Biochemist: The target is ATP synthase subunit delta from Lachnoclostridium phytofermentans.

Target sequence: MAKLVSKTYGEALFDLALENQSLDIIEEEIKAVKMVFNENTELIKFLNHPKITKEEKVAFVENIFKGRVSDDVTGFLVIIIKKGRYDEISGIFDYFLAKVREHKNIGVAYVTSAVEISEQEKEQIKDKLLATTKYVQFEMNYKVDASILGGLIIRIGDRVVDSSLKSKLNTLSKNLFKIQLG

Starting minibinder: MLPELAEIRREIFEYGSGDPSLVERAFRLLDEGKLTARELRETIVAHVQAVIDEMDRRSGRPPSQ

Here is the predicted structure of the unmutated complex.
């Protein structure tokens, strides 16, 4: 149910943004609104509070965002409030933003390394991903995990390239164990 | 005048809405009938608008009106 709500509302906003030729503006505004919600958890607590009327919740959202974001985004938030979908806001925004990335052919890469890698190395990885995939831009996410012992693990969607030393050593251990048993 | 409201507004502005104890206290006062929904809204809105203005400064955007 939550996944369906996120898809329904996220696609509605995406279609509106395309129809109004305002995709870039609405994308930027949704990112900002998402950041405001993430940094101010009292917003969602206020919206979920049983003693606060729907009218006060609408006023709350309008007082914060009207005049700071477009009328389309403010109106969209009001619709979410009126439908009682306060807990779905984060999922709706994430679905919308993912739809925008898909439309723009932007990839999302998660890179795990054993040690922190240099900015030059990060650029080389990004350049290689651009050269070897269909994507025209990448959002890069880096994580250090010493337990892989060395090398890189790169994930793009459901594809994984694992060149870690941990993985290579595990494979060797399995082969040695088979020899000892056999 | 409600001195409790003035104290809560001052503490929220000084410590930010990210302090769970201040936020929890403000909502507890609402539950106890010592703070109206409108008063809580106005307090939170003022704080959040200040946060948005600070975010805009860090990004190089001009402060909102």
């Amino acid at each position: 149910m939550a996944k369906l709500v996120s898809k329904t509302y996220g696609e509605a906003l995406f279609d509106l943004a395309l129809e109004n030729q305002s995709l870039d503006i609405i994308e930027e505004e949704i990112k900002a609104v998402k950041m405001v919600f993430n940094e101010n958890t009292e917003l969602i607590k206020f919206l979920n509070h049983p003693k606060i009327t729907k009218e006060e919740k609408v006023a709350f959202v309008e007082n914060i965002f009207k005049g700071r974001v477009s009328d389309d985004v403010t109106g969209f938030l009001v619709i979410i409030i009126k439908k009682g979908r306060y807990d779905e806001i984060s999922g709706i925004f994430d679905y919308f933003l993912a739809k925008v990335r898909e439309h723009k052919n932007i990839g999302v890469a998660y890179v795990t390394s054993a040690v922190e890698i240099s900015e030059q190395e990060k650029e080389q990885i990004k350049d290689k991903l651009l050269a070897t995939t269909k994507y025209v831009q990448f959002e890069m996410n880096y994580k250090v995990d010493a337990s892989i012992l060395g090398g890189l693990i790169i994930r793009i969607g459901d594809r994984v390239v694992d060149s870690s030393l941990k993985s290579k050593l595990n494979t060797l251990s399995k082969n040695l164990f088979k020899i000892q048993l056999g | 005048m409600l001195p409790e409201l003035a104290e809560i507004r001052r503490e929220i502005f000084e410590y930010g809405s990210g302090d769970p104890s201040l936020v929890e206290r403000a909502f507890r006062l609402l539950d106890e009938g010592k703070l109206t929904a409108r008063e809580l809204r106005e307090t939170i809105v003022a704080h959040v608008q200040a946060v948005i203005d600070e975010m805009d400064r860090r990004s190089g955007r001009p402060p909102s009106q």

Structural biologist: All the structures and binding outcomes here are computed predictions, not measurements.

Biochemist: Does A37K/R41K/I44T bind better than the starting design?

Structural biologist: No, predicted binding declines. In the binder's third helix, R41 lies against target F46, A59 and F60 and forms a salt bridge with E56. Binder I44 rests on target E42 and F60, while A37 only grazes the target. The candidate has no reliable bound structure, and I can't separate the edits' effects. The start remains the parent, the best design so far, on which edits are made.

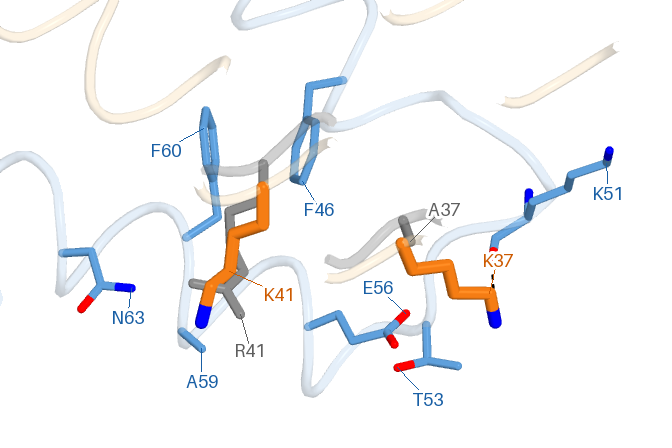
Binder edits R41K and A37K, with old side chains gray, new ones orange, and target residues including F46, E56 and F60 blue. Here and below, any dashes link polar atoms that lie close in one sampled model; only those that persist from model to model count as bonds in the text.

Biochemist: How does D31L change affinity?

Structural biologist: It probably lowers it. D31, in the binder's second helix, hydrogen-bonds to target H49 and has a backbone hydrogen bond with target K51. Leucine's side chain cannot hydrogen-bond, which may explain the decline, although its placement is uncertain. D31 stays.

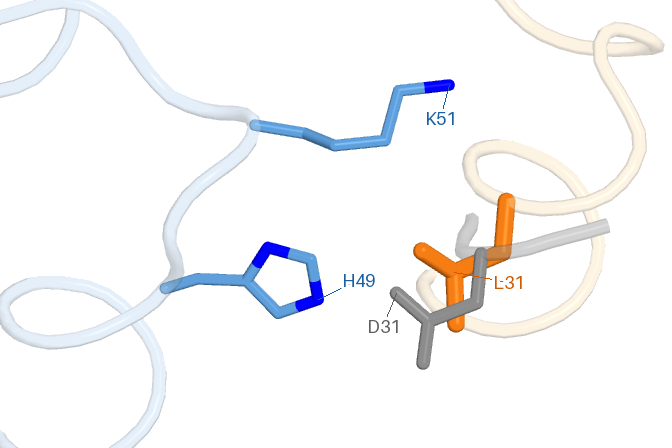
Binder edit D31L beside target H49 and K51.

Biochemist: Is E24Q/R41V/Q65E likely to hurt the interaction?

Structural biologist: Yes, it is predicted to, so it is dropped. It removes the charges behind the salt bridges from binder E24 to target K45 and from binder R41 to target E56. The binder's terminal Q65 only brushes target R68. Lost charge pairing is a plausible cause, but there is no dependable pose to check.

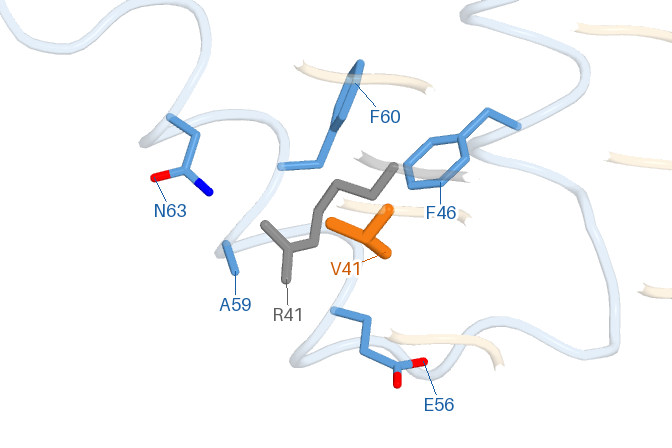
Binder edit R41V with target F46, E56, A59, F60 and N63.

Biochemist: What happens when the binder carries I44A?

Structural biologist: Predicted binding deteriorates, and I44 is kept. The model cannot place this candidate confidently, but alanine is probably too short to cover target F60 and E42 as isoleucine does.

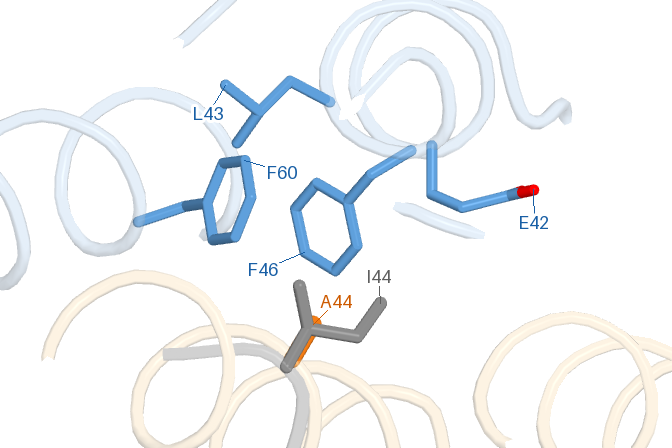
Binder edit I44A among target E42, L43, F46 and F60.

Biochemist: Does L30M/I44R/I52W improve on the parent?

Structural biologist: No, computed binding declines and the parent stands. Binder L30 sits against target H49 and I52, while the binder's own I52 meets target V36 and R68. Arginine at 44 would bring charge toward target F60, and tryptophan at 52 may crowd its neighbours. With no trustworthy pose, neither can be singled out.

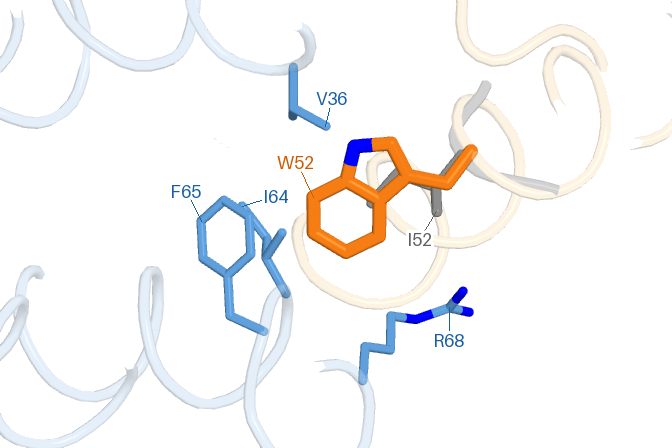
Binder edit I52W, overlaid on the parent's pose, with target V36, I64, F65 and R68.

Biochemist: What does L30F do to affinity?

Structural biologist: It is predicted to raise it. This second-helix position keeps its contacts with target H49 and I52 and now reaches K51 too. The broader, flat ring probably covers that target loop more fully. L30F is carried forward.

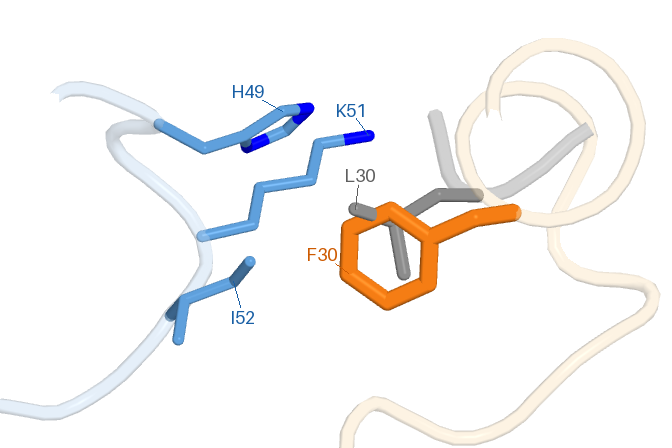
Binder edit L30F against target H49, K51 and I52.

Biochemist: Would F13E hurt the interaction?

Structural biologist: No, it is predicted to help greatly, and it joins the parent. Position 13 is in the binder's first helix, where neither residue makes steady contact with the target, so contacts don't explain the gain. Glutamate might suit the binder's own fold or surface better, but that is conjecture.

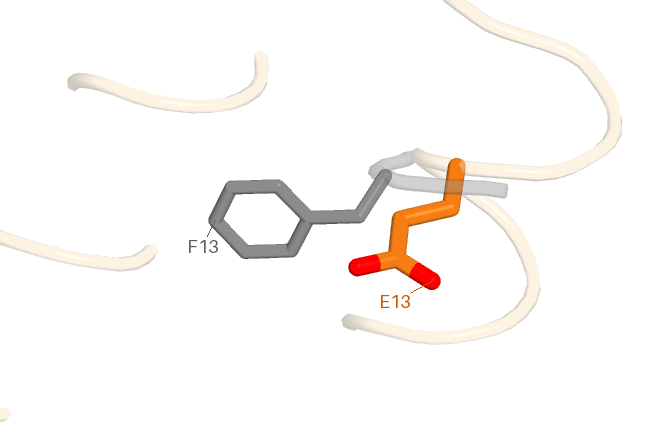
Binder edit F13E, with no target residue close enough to show.

Biochemist: What happens to binding with A37S/H47F/S64R?

Structural biologist: It stays about level in the prediction, so the parent is unchanged. Serine at 37 has less contact with target E56 than alanine does, and phenylalanine at 47 trades a hydrogen bond to target E42 for packing. Binder R64 still touches target R68 but brings like charges together, while binder M55 gains contact with target V36. These shifts may cancel, or each may matter little.

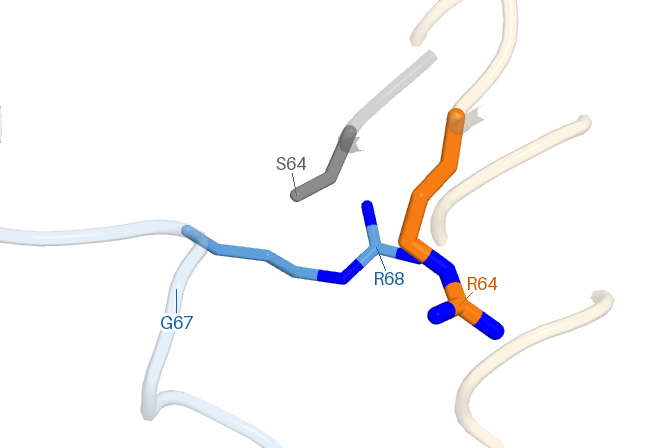
Binder edit S64R near target G67 and R68.

Biochemist: Does Q49H bind better than the parent?

Structural biologist: No, predicted binding falls sharply, and the candidate is set aside. Binder Q49, in the third helix, hydrogen-bonds to target R68 and the backbone of N63. Histidine keeps those bonds, adds one to the backbone of target I64, and packs against I64 and R68. Meanwhile, binder I44 and V48 lose contact with target E42. That could reflect a shifted helix, but the contacts don't clearly explain so large a fall.

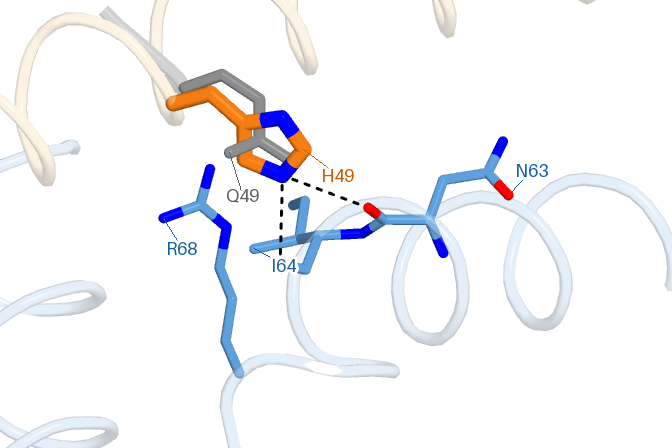
Binder edit Q49H with target N63, I64 and R68.

Biochemist: How does F27L change affinity?

Structural biologist: It is expected to lower it greatly. From the binder's second helix, F27 spreads across target E42, K45, F46 and H49. Leucine is hydrophobic too, but smaller and not aromatic, and no convincing complex emerges. The ring's reach and shape seem to matter, and F27 stays.

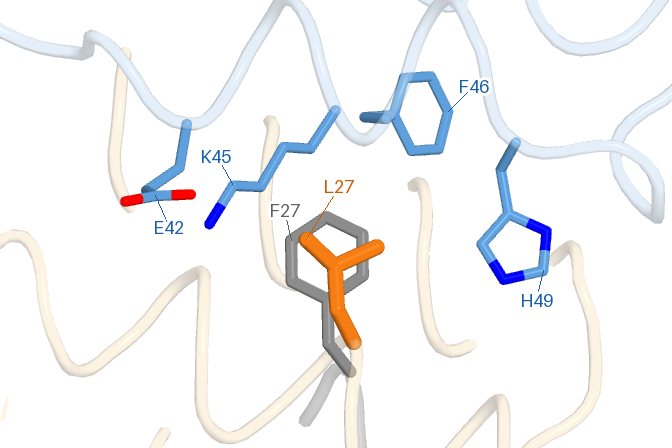
Binder edit F27L facing target E42, K45, F46 and H49.

Biochemist: Is V23H/R41V/R61V likely to do harm?

Structural biologist: Yes, the predicted loss is large, and none of it is kept. Binder V23 touches target E42, while R61, in a binder loop, has no lasting contact. Valine at 41 offers neither arginine's long stem across target F46 and F60 nor its charge for E56. I suspect that edit, but it isn't isolated, and the bound arrangement is unresolved.

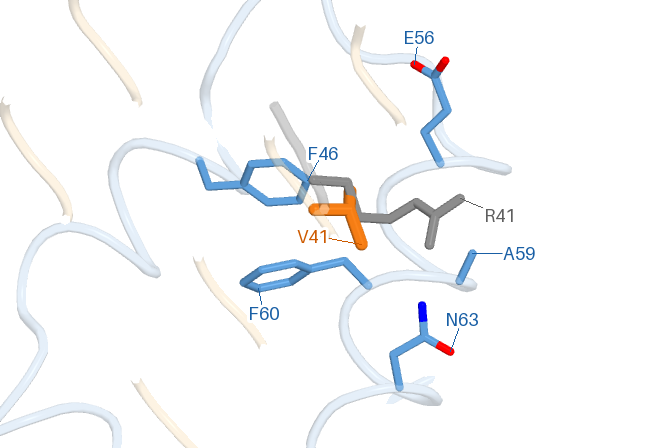
Binder edit R41V near target F46, E56, A59, F60 and N63.

Biochemist: What happens with F30W/V48Q/I52D?

Structural biologist: Modelled binding deteriorates badly, with no reliable pose, so the parent stands. Binder V48 nestles among target N40, E42, L43 and I64, and binder I52 covers target V36 and R68. Polar replacements would be costly to bury against the hydrophobic residues there. Tryptophan also enlarges position 30, so the blame can't be divided.

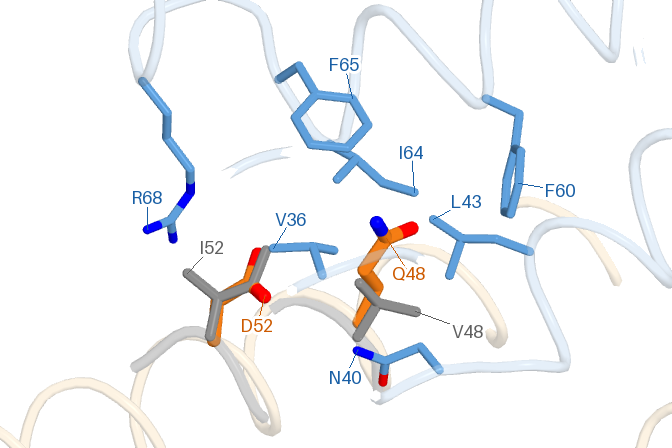
Binder edits V48Q and I52D, overlaid on the parent's pose, with target residues including V36, L43, I64 and R68.

Biochemist: Does S64R alone improve on the parent?

Structural biologist: No, predicted binding is on a par, and S64 stays. In the binder's tail, either residue leans on target R68, and arginine adds a hydrogen bond to its backbone. A bond from a potentially mobile tail may be worth little.

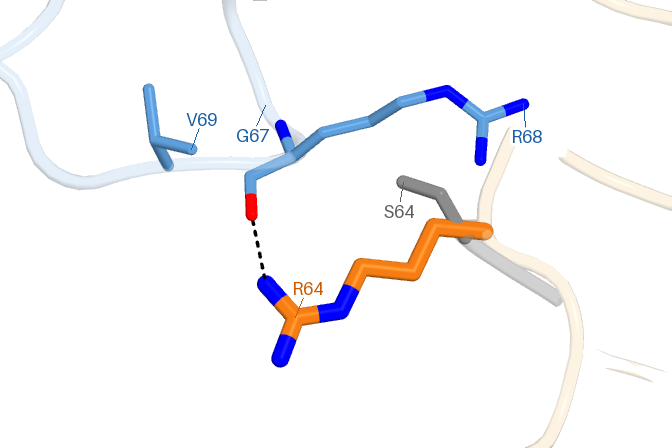
Binder edit S64R beside target G67, R68 and V69.

Biochemist: How does F27I affect affinity?

Structural biologist: It lowers predicted affinity substantially, so F27 remains. Isoleucine still meets target K45 and F46 but misses E42 and H49. Contacts shift elsewhere too: binder R41 loses target F46, binder I44 moves from target E42 to F46, and binder H47 switches its hydrogen bond from target E42 to N40. Together with F27L, this suggests that hydrophobicity alone cannot replace the ring.

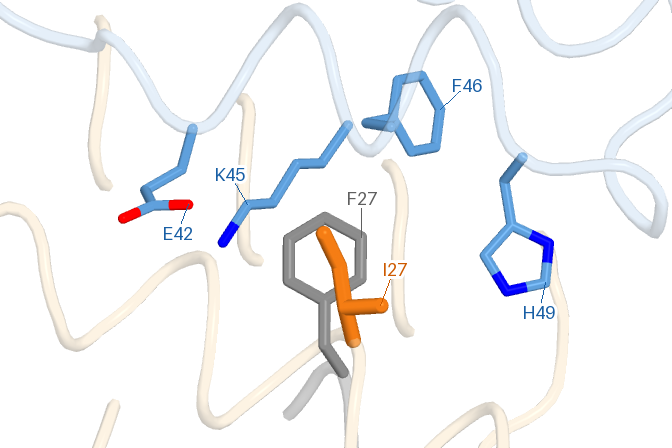
Binder edit F27I with target E42, K45, F46 and H49.

Biochemist: Would V48Y hurt the interaction?

Structural biologist: Yes, severely in the prediction, and V48 is retained. Tyrosine keeps target N40, E42 and L43 but loses I64. Binder V45 also loses target I64, and binder I44 and H47 let go of target E42. New contacts from binder I44, I52 and M55 apparently don't compensate. The site seems sized for a small side chain, with tyrosine forcing the helix to repack.

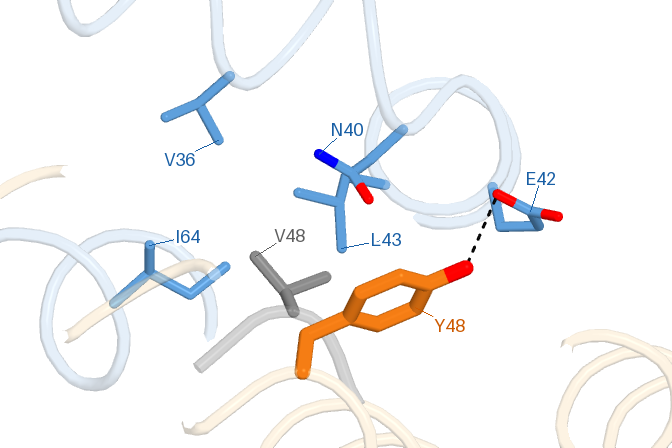
Binder edit V48Y among target V36, N40, E42, L43 and I64.

Biochemist: What happens when the binder carries V23A/L35I/Q49H?

Structural biologist: Predicted binding improves, and all three edits enter the parent. Binder A23 still touches target E42, and loop position 35 has no steady target contact before or after. Binder H49 again keeps glutamine's hydrogen bonds, adds the backbone of target I64, and packs against I64 and R68. Q49H alone is strongly unfavorable, so its effect appears to depend on V23A, L35I or both. This time the edits bring no clear loss of contacts elsewhere, perhaps because the helices settle differently.

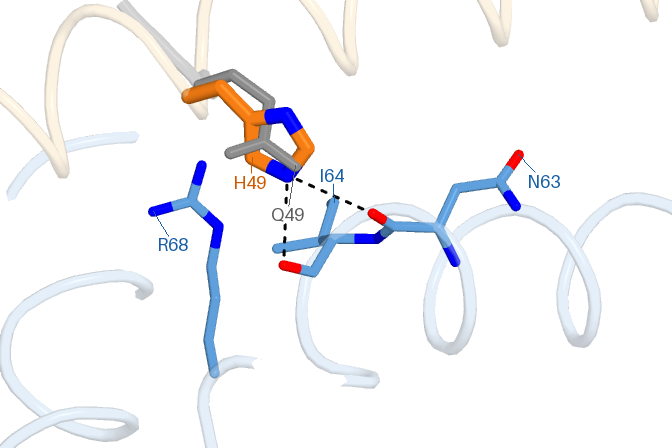
Binder edit Q49H beside target N63, I64 and R68.

Biochemist: Does F30W bind better than this parent?

Structural biologist: No, computed binding declines steeply, so F30 stays. Tryptophan retains contact with target H49, K51 and I52 and even adds a hydrogen bond to that histidine, so the contacts don't account for the loss. Since phenylalanine outranks both leucine and tryptophan, I infer a preference for its intermediate size and its shape.

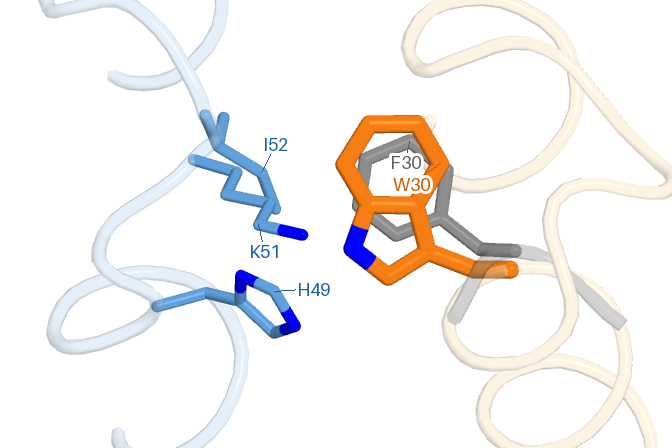
Binder edit F30W against target H49, K51 and I52.

Biochemist: Which design is best overall?

Structural biologist: The one carrying F13E/V23A/L30F/L35I/Q49H. It is predicted to bind far better than the start, and its interface is modelled with confidence.

Its sequence: MLPELAEIRREIEEYGSGDPSLAERAFRLFDEGKITARELRETIVAHVHAVIDEMDRRSGRPPSQ

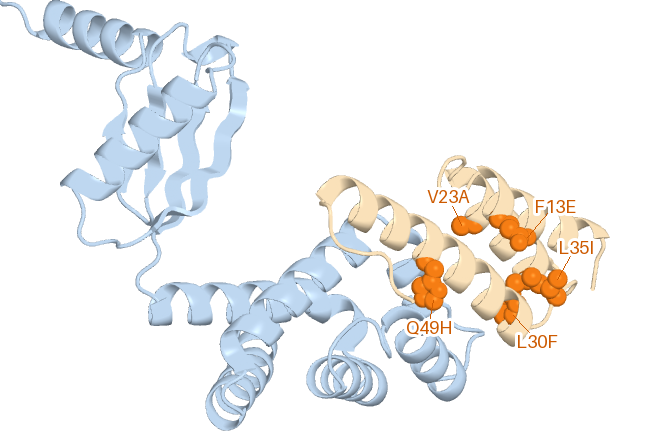
The whole final complex, with the target pale blue, the binder pale orange, and side chains that differ from the start as orange spheres.

Biochemist: What does this target want from a binder?

Structural biologist: The predictions favor closely fitted hydrophobic side chains on the second and third helices, bordered by polar contacts. On the second helix, that means phenylalanine at 27 over target F46 and its neighbours, phenylalanine at 30 against the loop bearing target H49, K51 and I52, and aspartate at 31 to hydrogen-bond with target H49.

On the third helix, they favor isoleucine at 44 over target F60 and compact valine at 48 by target L43 and I64. Binder R41, paired with target E56, and binder I52, against target V36, look worth keeping, though they change only alongside other edits. Binder V45, V51 and M55 add packing, and D53 forms a salt bridge with target R68, but no candidate varies them. Histidine at binder 49 is favored only in the company of V23A/L35I. Away from the interface, glutamate is strongly preferred to phenylalanine at 13.

The predictions argue against leucine or isoleucine at 27, leucine at 31, shrinking 44 to alanine, and oversized rings such as tryptophan at 30 or tyrosine at 48. They also caution against choosing an edit just for an extra hydrogen bond, since the fit of the whole interface appears to count for more.